# Substitutions in an antibody Fv against a DUF3592 protein

The antibody covered a surface of helices, strands and loops on a DUF3592 domain-containing protein from *Clavibacter michiganensis*. Arginines were prominent there, alongside acidic residues, tryptophans and small neutral side chains. Both the structures and the effects on binding were computed predictions, presumably reasonable guesses but never measured.

Target sequence, possibly one domain of the protein: MLAVLGIAAAIACAVVQRRVARLAANARRVTETGRRTAAIVTAVQRLDGSGDAVRARLTVAFTDADGRDHHVTRTVTTADRLLPAVGGKLPLWYDPADPGDLPSIVVGRSW

Starting Fv: VH: EVQLVESGGGLVQPGGSLRLSCAASGFIFSNFDFHWVRQAPGKGLEWVASIMPDVGFTYYADSVKGRFTISADTSKNTAYLQMNSLRAEDTAVYYCARDYLFDEFGPGFDYWGQGTLVTVSS VL: DIQMTQSPSSLSASVGDRVTITCRASQSIINDLAWYQQKPGKAPKLLIYSASSLQSGVPSRFSGSRSGTDFTLTISSLQPEDFATYYCQQNSDGPYTFGEGTKVEIK

Predicted structure:
């Protein structure tokens, strides 16, 4: 029983580590080789807080190089003082070959 | 390879002016933010100013507000620090640094130039 | 403004020693803390970002940790090339303040 639980925990840890590495590699690729623009915060929905952090769902809008508009939603965890307001600007990086690939878009933090 | 090269340091009298340059290469300039950090002789690091070139946001330490201006020219891949009304306490090595300010990797100044010395003395 | 209190200001150690350097933030910065190494006449070099993430090319004997607003840089077995000055930096919000530095000297 203990050996089976240990194996399951190790598998879960390995799956999480691979997911984090893939997200990190994508973010590195898009920030290094893609295009940065300013995005406008269109919605902020507080979800909960834990300790010194607040969890919120942000929606941001940006216009790509071809003039097409996109909306991106991300759940973020940040200090309460750093949570952006509606109408605020955030840095955003996208792949100009596929600006509508929402999962690949990198949304930065308020300045 | 990522490079940042500072220039424009030198000897100047109090009340004088200098313009520092930070020439960047090996990466897409407009994808990053830029910072000036100074270090007085035998002292620690002091952040001076930051710029986000794509939106023109600038940020300054209180010790330099109103006297220093950070700017960038994306067409030349260069950031600048215009220093006016210089004082003896501005004497330092001035470094240019690039950062990542996005959630997935956390912020940090990942590449620095070699520094340029500014000496403010009578 | 967020103040960074770094300690000690200096320490003497021998090759092979475990070295611990601390920084405390005056308010919460979650994980927005970086550690830098600087050798005389050189620019600072990023060691740790996001409190505990190791920058590419940095030896695994370096590690970072966080407990609330207290942050620690640990060198598990000090090497000759590790004699340098170390700085923490908060990068949560501007001004992006540095700790006062810790000089690590040979004993």
């Amino acid at each position: 029983m203990l050996a089976v639980l240990g194996i399951a925990a190790a598998i879960a840890c390995a799956v999480v580590q691979r997911r984090v590495a893939r997200l990190a590699a994508n973010a590195r690729r898009v920030t290094e080789t893609g295009r940065r623009t300013a995005a406008i915060v269109t919605a902020v929905q507080r979800l909960d807080g834990s300790g010194d952090a607040v969890r919120a769902r942000l929606t941001v809008a940006f216009t790509d190089a071809d003039g097409r508009d996109h909306h991106v939603t991300r759940t973020v965890t940040t200090a309460d003082r750093l949570l952006p307001a509606v109408g605020g600007k955030l840095p955003l990086w996208y792949d100009p070959a596929d600006p509508g690939d929402l999962p690949s878009i990198v949304v930065g933090r308020s300045w | 390879e990522v490079q940042l090269v500072e220039s424009g340091g030198g000897l100047v009298q109090p009340g004088g002016s200098l313009r520092l340059s930070c020439a960047a290469s090996g990466f897409i300039f407009s994808n990053f933010d830029f910072h000036w950090v100074r270090q007085a002789p035998g002292k620690g690091l002091e952040w001076v100013a930051s710029i986000m070139p794509d939106v023109g946001f600038t940020y300054y330490a209180d010790s330099v507000k109103g006297r220093f201006t950070i700017s960038a020219d994306t067409s030349k891949n260069t950031a600048y620090l215009q220093m006016n009304s210089l004082r003896a306490e501005d004497t330092a090595v001035y470094y240019c640094a690039r950062d990542y300010l996005f959630d997935e990797f956390g912020p940090g100044f990942d590449y620095w130039g070699q520094g340029t010395l500014v000496t403010v003395s009578s | 403004d967020i103040q960074m209190t770094q300690s000690p200001s200096s320490l003497s150690a021998s090759v092979g020693d475990r070295v611990t350097i601390t920084c405390r933030a005056s308010q919460s910065i979650i994980n927005d803390l970086a550690w830098y190494q600087q050798k005389p006449g050189k620019a600072p070099k990023l060691l740790i970002y996001s409190a505990s993430s190791l920058q590419s090319g940095v030896p695994s004997r370096f590690s970072g940790s966080r407990s609330g607003t207290d942050f620690t840089l640990t060198i598990s077995s000090l090497q000759p090339e590790d004699f340098a000055t170390y700085y923490c930096q908060q990068n949560s919000d501007g001004p992006y303040t540095f700790g006062e530095g810790t000089k690590v000297e040979i004993k």

Binder residues are labelled heavy or light and numbered sequentially along each chain, without an antibody numbering scheme; unlabelled residues belong to the target. Each design was made from, and compared with, the incumbent, the best design up to that point.

## The Arg36 strand and the CDR1 loops

Heavy D33S was expected to hurt binding. The CDR-H1 aspartate had formed a salt bridge with Arg36, whereas serine only grazed Arg36 and Trp111. Nearby packing also shifted, but the missing negative charge was the likeliest cause.

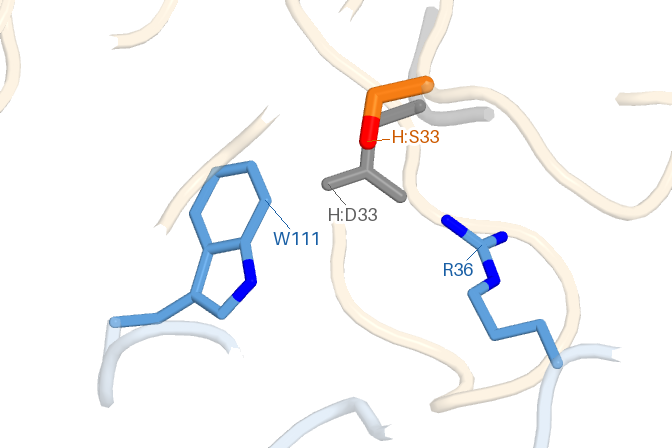
Heavy D33S beside Arg36 and Trp111, with the old side chain gray, the new one orange and target residues blue. The close-ups each come from a single predicted structure, whose polar contacts are dashed; the description keeps to bonds found in a majority of the models.

For heavy F27R/N31D/M52S/F102Q, the prediction was that binding would be badly hurt. No reliable complex emerged. In the incumbent, heavy Asn31 had hydrogen-bonded to the backbone of Thr31, Gly34 and Arg36, heavy Met52 had rested on Trp111, and heavy Phe102 on Thr31, Trp93 and Val106. Aspartate lacks asparagine's amide donor, a plausible liability, although no substitution was isolated.

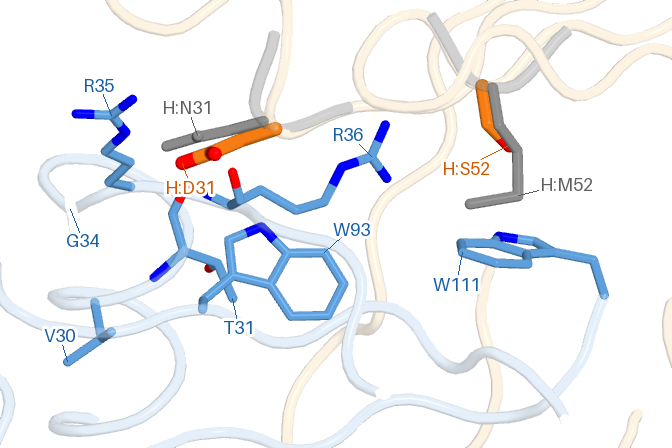
Heavy N31D/M52S overlaid on the earlier pose, near Thr31, Arg36, Trp93 and Trp111.

Light I30H was expected to hurt greatly, and the binder could not be placed with confidence. The CDR-L1 isoleucine had nestled against Asp52, Ala53, Thr78 and Ala79. A wider, more polar imidazole probably fitted this patch poorly.

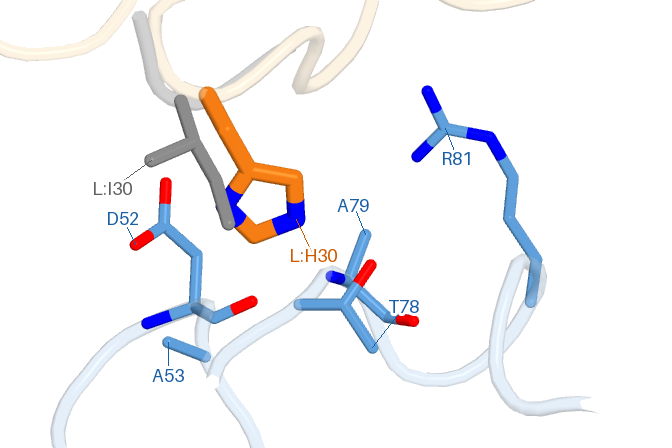
Light I30H overlaid on the earlier pose, among Asp52, Ala53, Thr78 and Ala79.

## The CDR3 loops

Heavy I28T/G56D/Y100S/D103G left predicted binding about unchanged. CDR-H3 gave up the tyrosine's hydrogen bonds to Arg28 and Glu32 and the aspartate's salt bridge to Arg109. Heavy Thr28 traded packing on Thr33 for a hydrogen bond to the Glu32 backbone, while heavy Asp56 made no lasting contact. The lost interactions were apparently dispensable or offset.

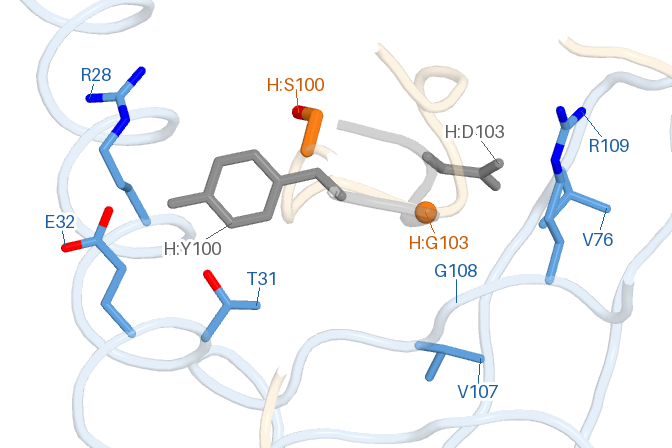
Heavy Y100S/D103G with Arg28, Glu32, Gly108 and Arg109.

Light D93E was expected neither to help nor to hurt. The longer CDR-L3 side chain kept the salt bridge to Arg81, suggesting that this flexible arginine accommodated either acid.

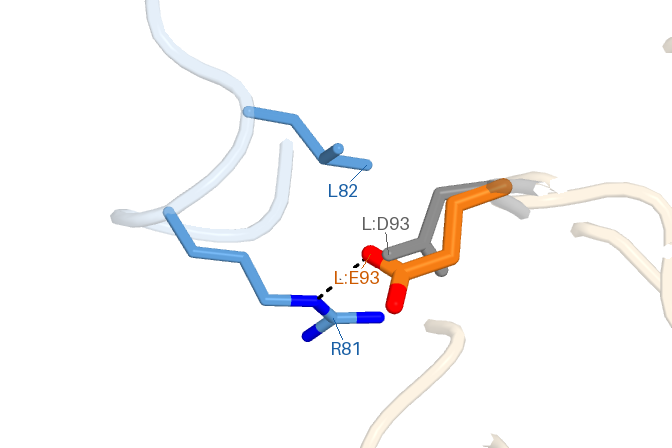
Light D93E beside Arg81 and Leu82.

Heavy L101P was expected to help, and this design became the incumbent. Leucine had only brushed its target neighbours, while proline settled against Trp93. Heavy Arg98 lost both its salt bridge to Glu32 and its close approach to the like-charged Arg28. Proline's ring stacks well on aromatic faces and restricts the backbone, and either property may have contributed.

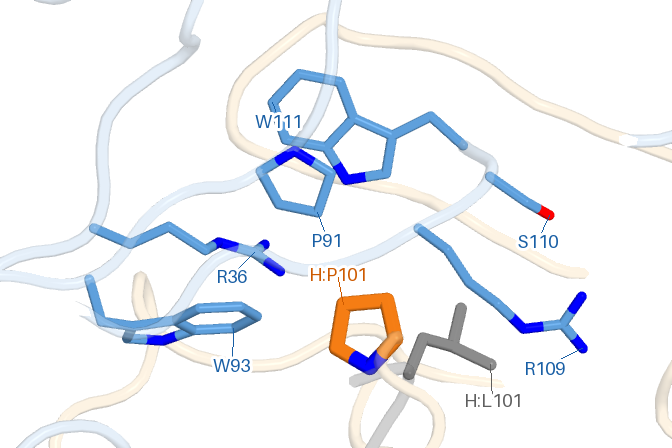
Heavy L101P with Pro91, Trp93, Arg109 and Trp111.

## CDR-H1 and CDR-L1

Heavy N31D/F32Y/P107I with light D32N was expected to hurt severely, and yielded no dependable pose. The substitutions removed the backbone-binding amide of heavy Asn31 and the charge that paired light Asp32 with Arg109, and altered the heavy Phe32 ring lying on Glu32. Their separate effects remained unresolved.

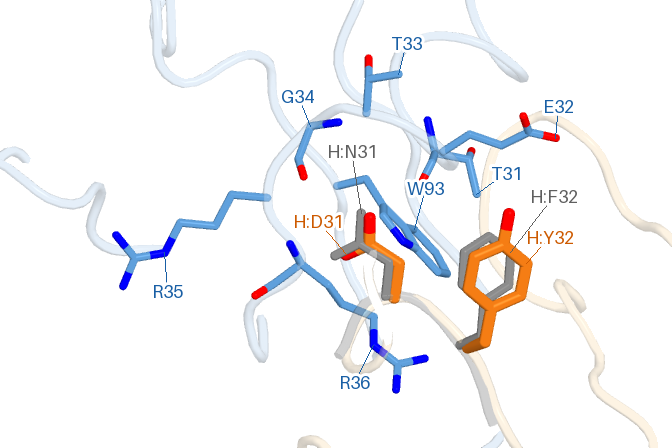
Heavy N31D/F32Y overlaid on the earlier pose, along Thr31 to Arg36 and beside Trp93.

Combining heavy F32T/Y100V/F102H with light S28F was predicted to hurt considerably. The new heavy-chain residues lost their aromatic predecessors' contacts with Thr31 and Glu32, and heavy Asn31 lost its hydrogen bonds to Thr31 and Trp93. Light Phe28 still touched Asp52 but lacked serine's hydrogen bond. A looser hold on both sides plausibly explained the decline.

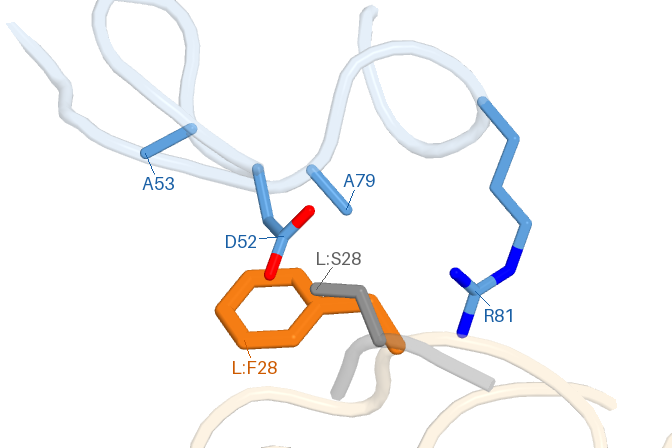
Light S28F near Asp52, Ala53, Ala79 and Arg81.

Heavy F32L/D54E/Y100K plus light I29H was expected to hurt sharply. Heavy Phe32 and heavy Tyr100 had lain against Glu32, heavy Asp54 had paired with Arg36, and light Ile29 had scarcely reached Arg81. Without a trustworthy new pose, these contacts could not identify the cause.

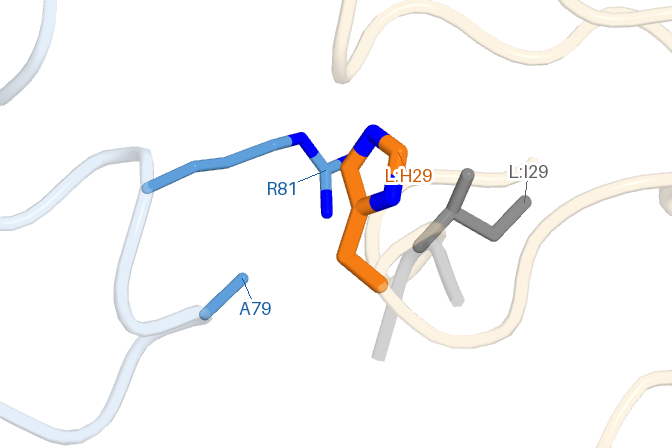
Light I29H overlaid on the earlier pose, near Ala79 and Arg81.

## Around Arg28 and Arg109

Light Q55E made little predicted difference. Glutamate formed a salt bridge from CDR-L2 to Arg28, where glutamine had no stable contact. The cost of stripping water from the charges may have cancelled their attraction.

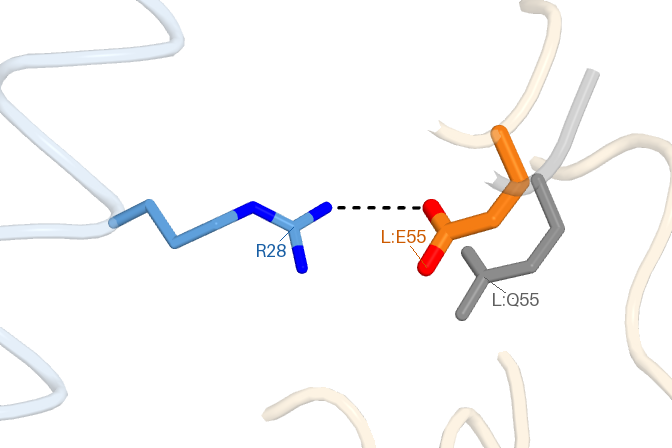
Light Q55E beside Arg28.

The expected effect of heavy D103F was roughly neutral. Aspartate had only skimmed Arg109 in this incumbent, whereas phenylalanine lay against Leu58, Val76, Thr78, Val107, Gly108 and Arg109 and made a backbone hydrogen bond to that arginine. However, heavy Pro101 left Trp93 and heavy Val55 left Trp111, possibly offsetting the gain.

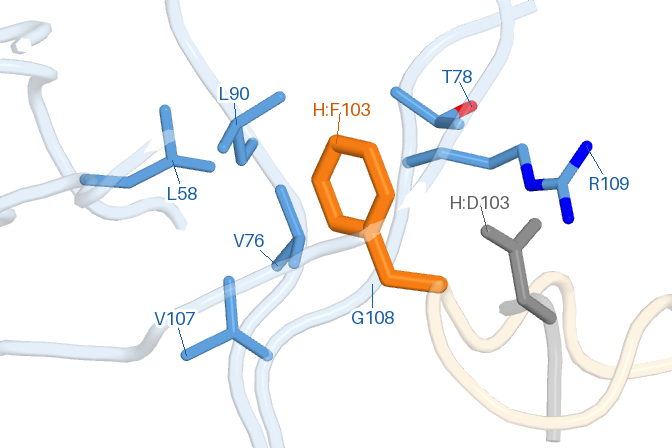
Heavy D103F among Leu58, Val76, Thr78, Val107 and Arg109.

## The Thr31 to Arg36 segment and the Ala53 patch

Heavy N31Y/F32Y/F105V together with light S92F was expected to hurt greatly. No convincing pose resulted. Bulky rings replaced heavy Asn31, which had bonded to target backbone, and light Ser92, which had bonded to Arg81, while the ring touching Ala24 and Ala27 was removed. Crowding or lost contacts could have been responsible.

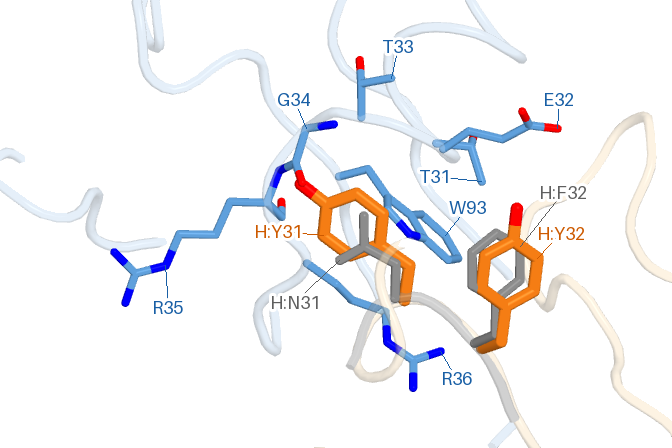
Heavy N31Y/F32Y overlaid on the earlier pose, along Thr31 to Arg36 and beside Trp93.

Heavy M52D/D54F/Y100F with light I30V was expected to help, and all four substitutions were carried forward. Heavy Asp52 stayed against Trp111 and took over the Arg36 salt bridge from heavy Asp33 and heavy Asp54. The new heavy Phe54 lay on that arginine, a pairing that can allow cation–π attraction. Heavy Phe100 lost the hydrogen bond to Glu32 and rested on Ala27, Arg28 and Thr31, while light Val30 added Thr78 to isoleucine's contacts. This design alone could not apportion credit.

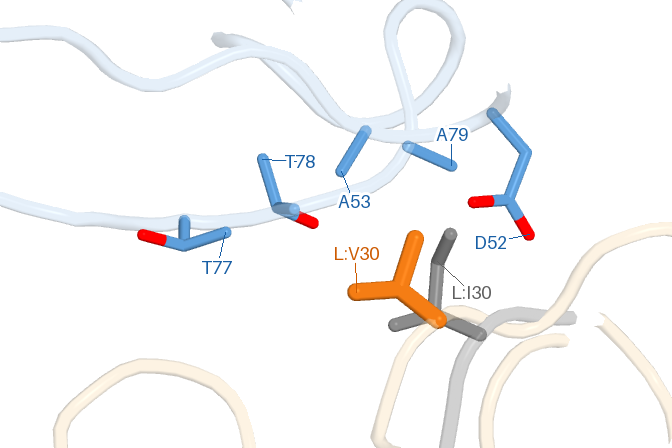
Light I30V among Asp52, Ala53, Thr78 and Ala79.

With heavy I28V/S30D/R98E/F105I, binding was expected to be badly hurt. Heavy Glu98 lost arginine's salt bridge to Glu32, and light Val30 drew away from Asp52. Heavy Val28 kept its predecessor's contacts, heavy Asp30 gained a backbone hydrogen bond to Arg36, and heavy position 105 remained disengaged. The charge reversal was therefore a likely but unproven cause.

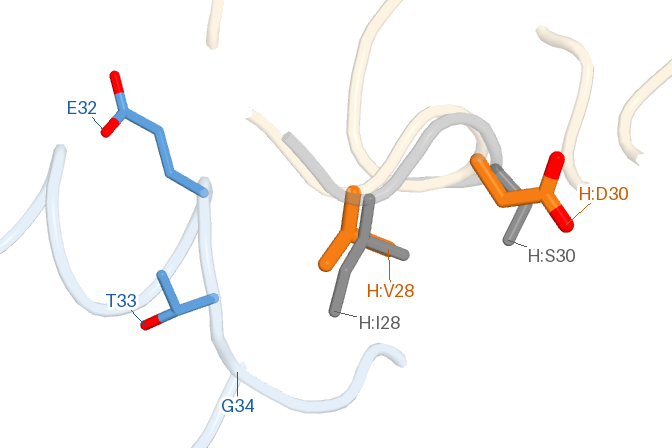
Heavy I28V/S30D beside Glu32, Thr33 and Gly34.

Light V30I, a return to the starting residue, was predicted to hurt. Both side chains met Asp52, Ala53, Thr78 and Ala79, so the contacts did not explain the difference. The comparison nevertheless isolated a preference for valine in this background, perhaps because space was tight.

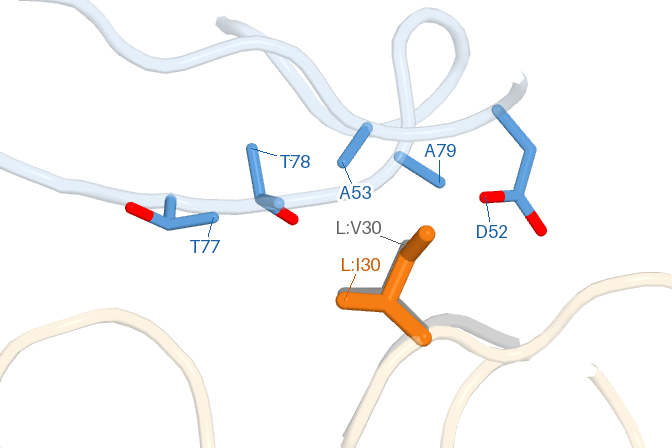
Light V30I among Asp52, Ala53, Thr78 and Ala79.

## CDR-H3 at Arg109

Heavy P107V was expected to help and was retained. Valine lay against Arg109, as proline had, but the previously disengaged heavy Phe105 now reached Thr78, Pro84 and Leu90. Releasing proline's backbone constraint may have let the loop seat this ring, outweighing lost light-chain hydrogen bonds to Arg28 and Arg81.

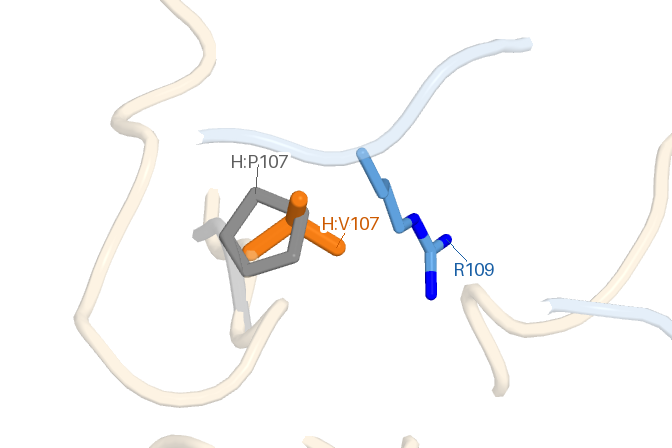
Heavy P107V beside Arg109.

## The whole interface

The best design carried heavy M52D/D54F/Y100F/L101P/P107V and light I30V, which together were expected to help greatly relative to the start.

Its sequence: VH: EVQLVESGGGLVQPGGSLRLSCAASGFIFSNFDFHWVRQAPGKGLEWVASIDPFVGFTYYADSVKGRFTISADTSKNTAYLQMNSLRAEDTAVYYCARDFPFDEFGVGFDYWGQGTLVTVSS VL: DIQMTQSPSSLSASVGDRVTITCRASQSIVNDLAWYQQKPGKAPKLLIYSASSLQSGVPSRFSGSRSGTDFTLTISSLQPEDFATYYCQQNSDGPYTFGEGTKVEIK

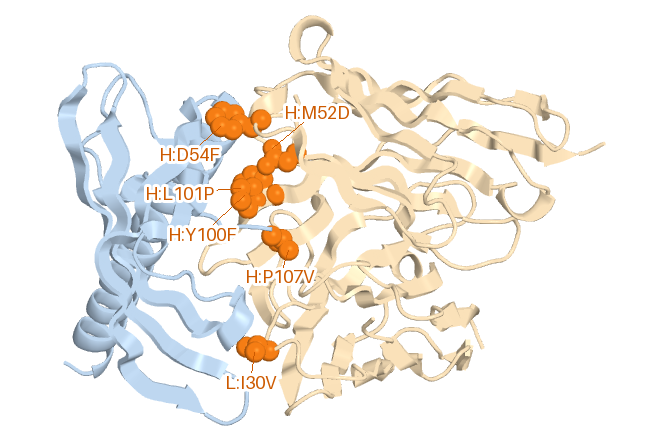
The final complex, with the target pale blue, the binder pale orange and side chains differing from the start as orange spheres.

The predictions favored a largely nonpolar CDR-H3 face: heavy Phe100 on Arg28 and Thr31, heavy Pro101 on Trp93, heavy Val107 on Arg109, and heavy Phe105 in the patch around Leu58, Val76 and Leu90. Proline's value depended on position, since it helped at heavy 101 and was bettered at heavy 107. At light 30, compact valine was preferred to isoleucine, and histidine fared very poorly.

Around this centre, the favored design kept polar partners. Heavy Asn31 offered an amide to the target backbone, Arg36 met an acid at heavy 52 and a ring at heavy 54, and light Ser92 hydrogen-bonded to Arg81. Salt bridges joined heavy Arg98 to Glu32, light Asp32 to Arg109, and light Arg66 to Asp52.

The predictions discouraged removing an acid from beside Arg36 without supplying another. Every design replacing heavy Asn31, heavy Phe32 or heavy Arg98 was expected to bind far worse, although those substitutions always came with others. An extra salt bridge to Arg28 brought no predicted benefit, nor did aromatic packing gained while existing contacts were lost.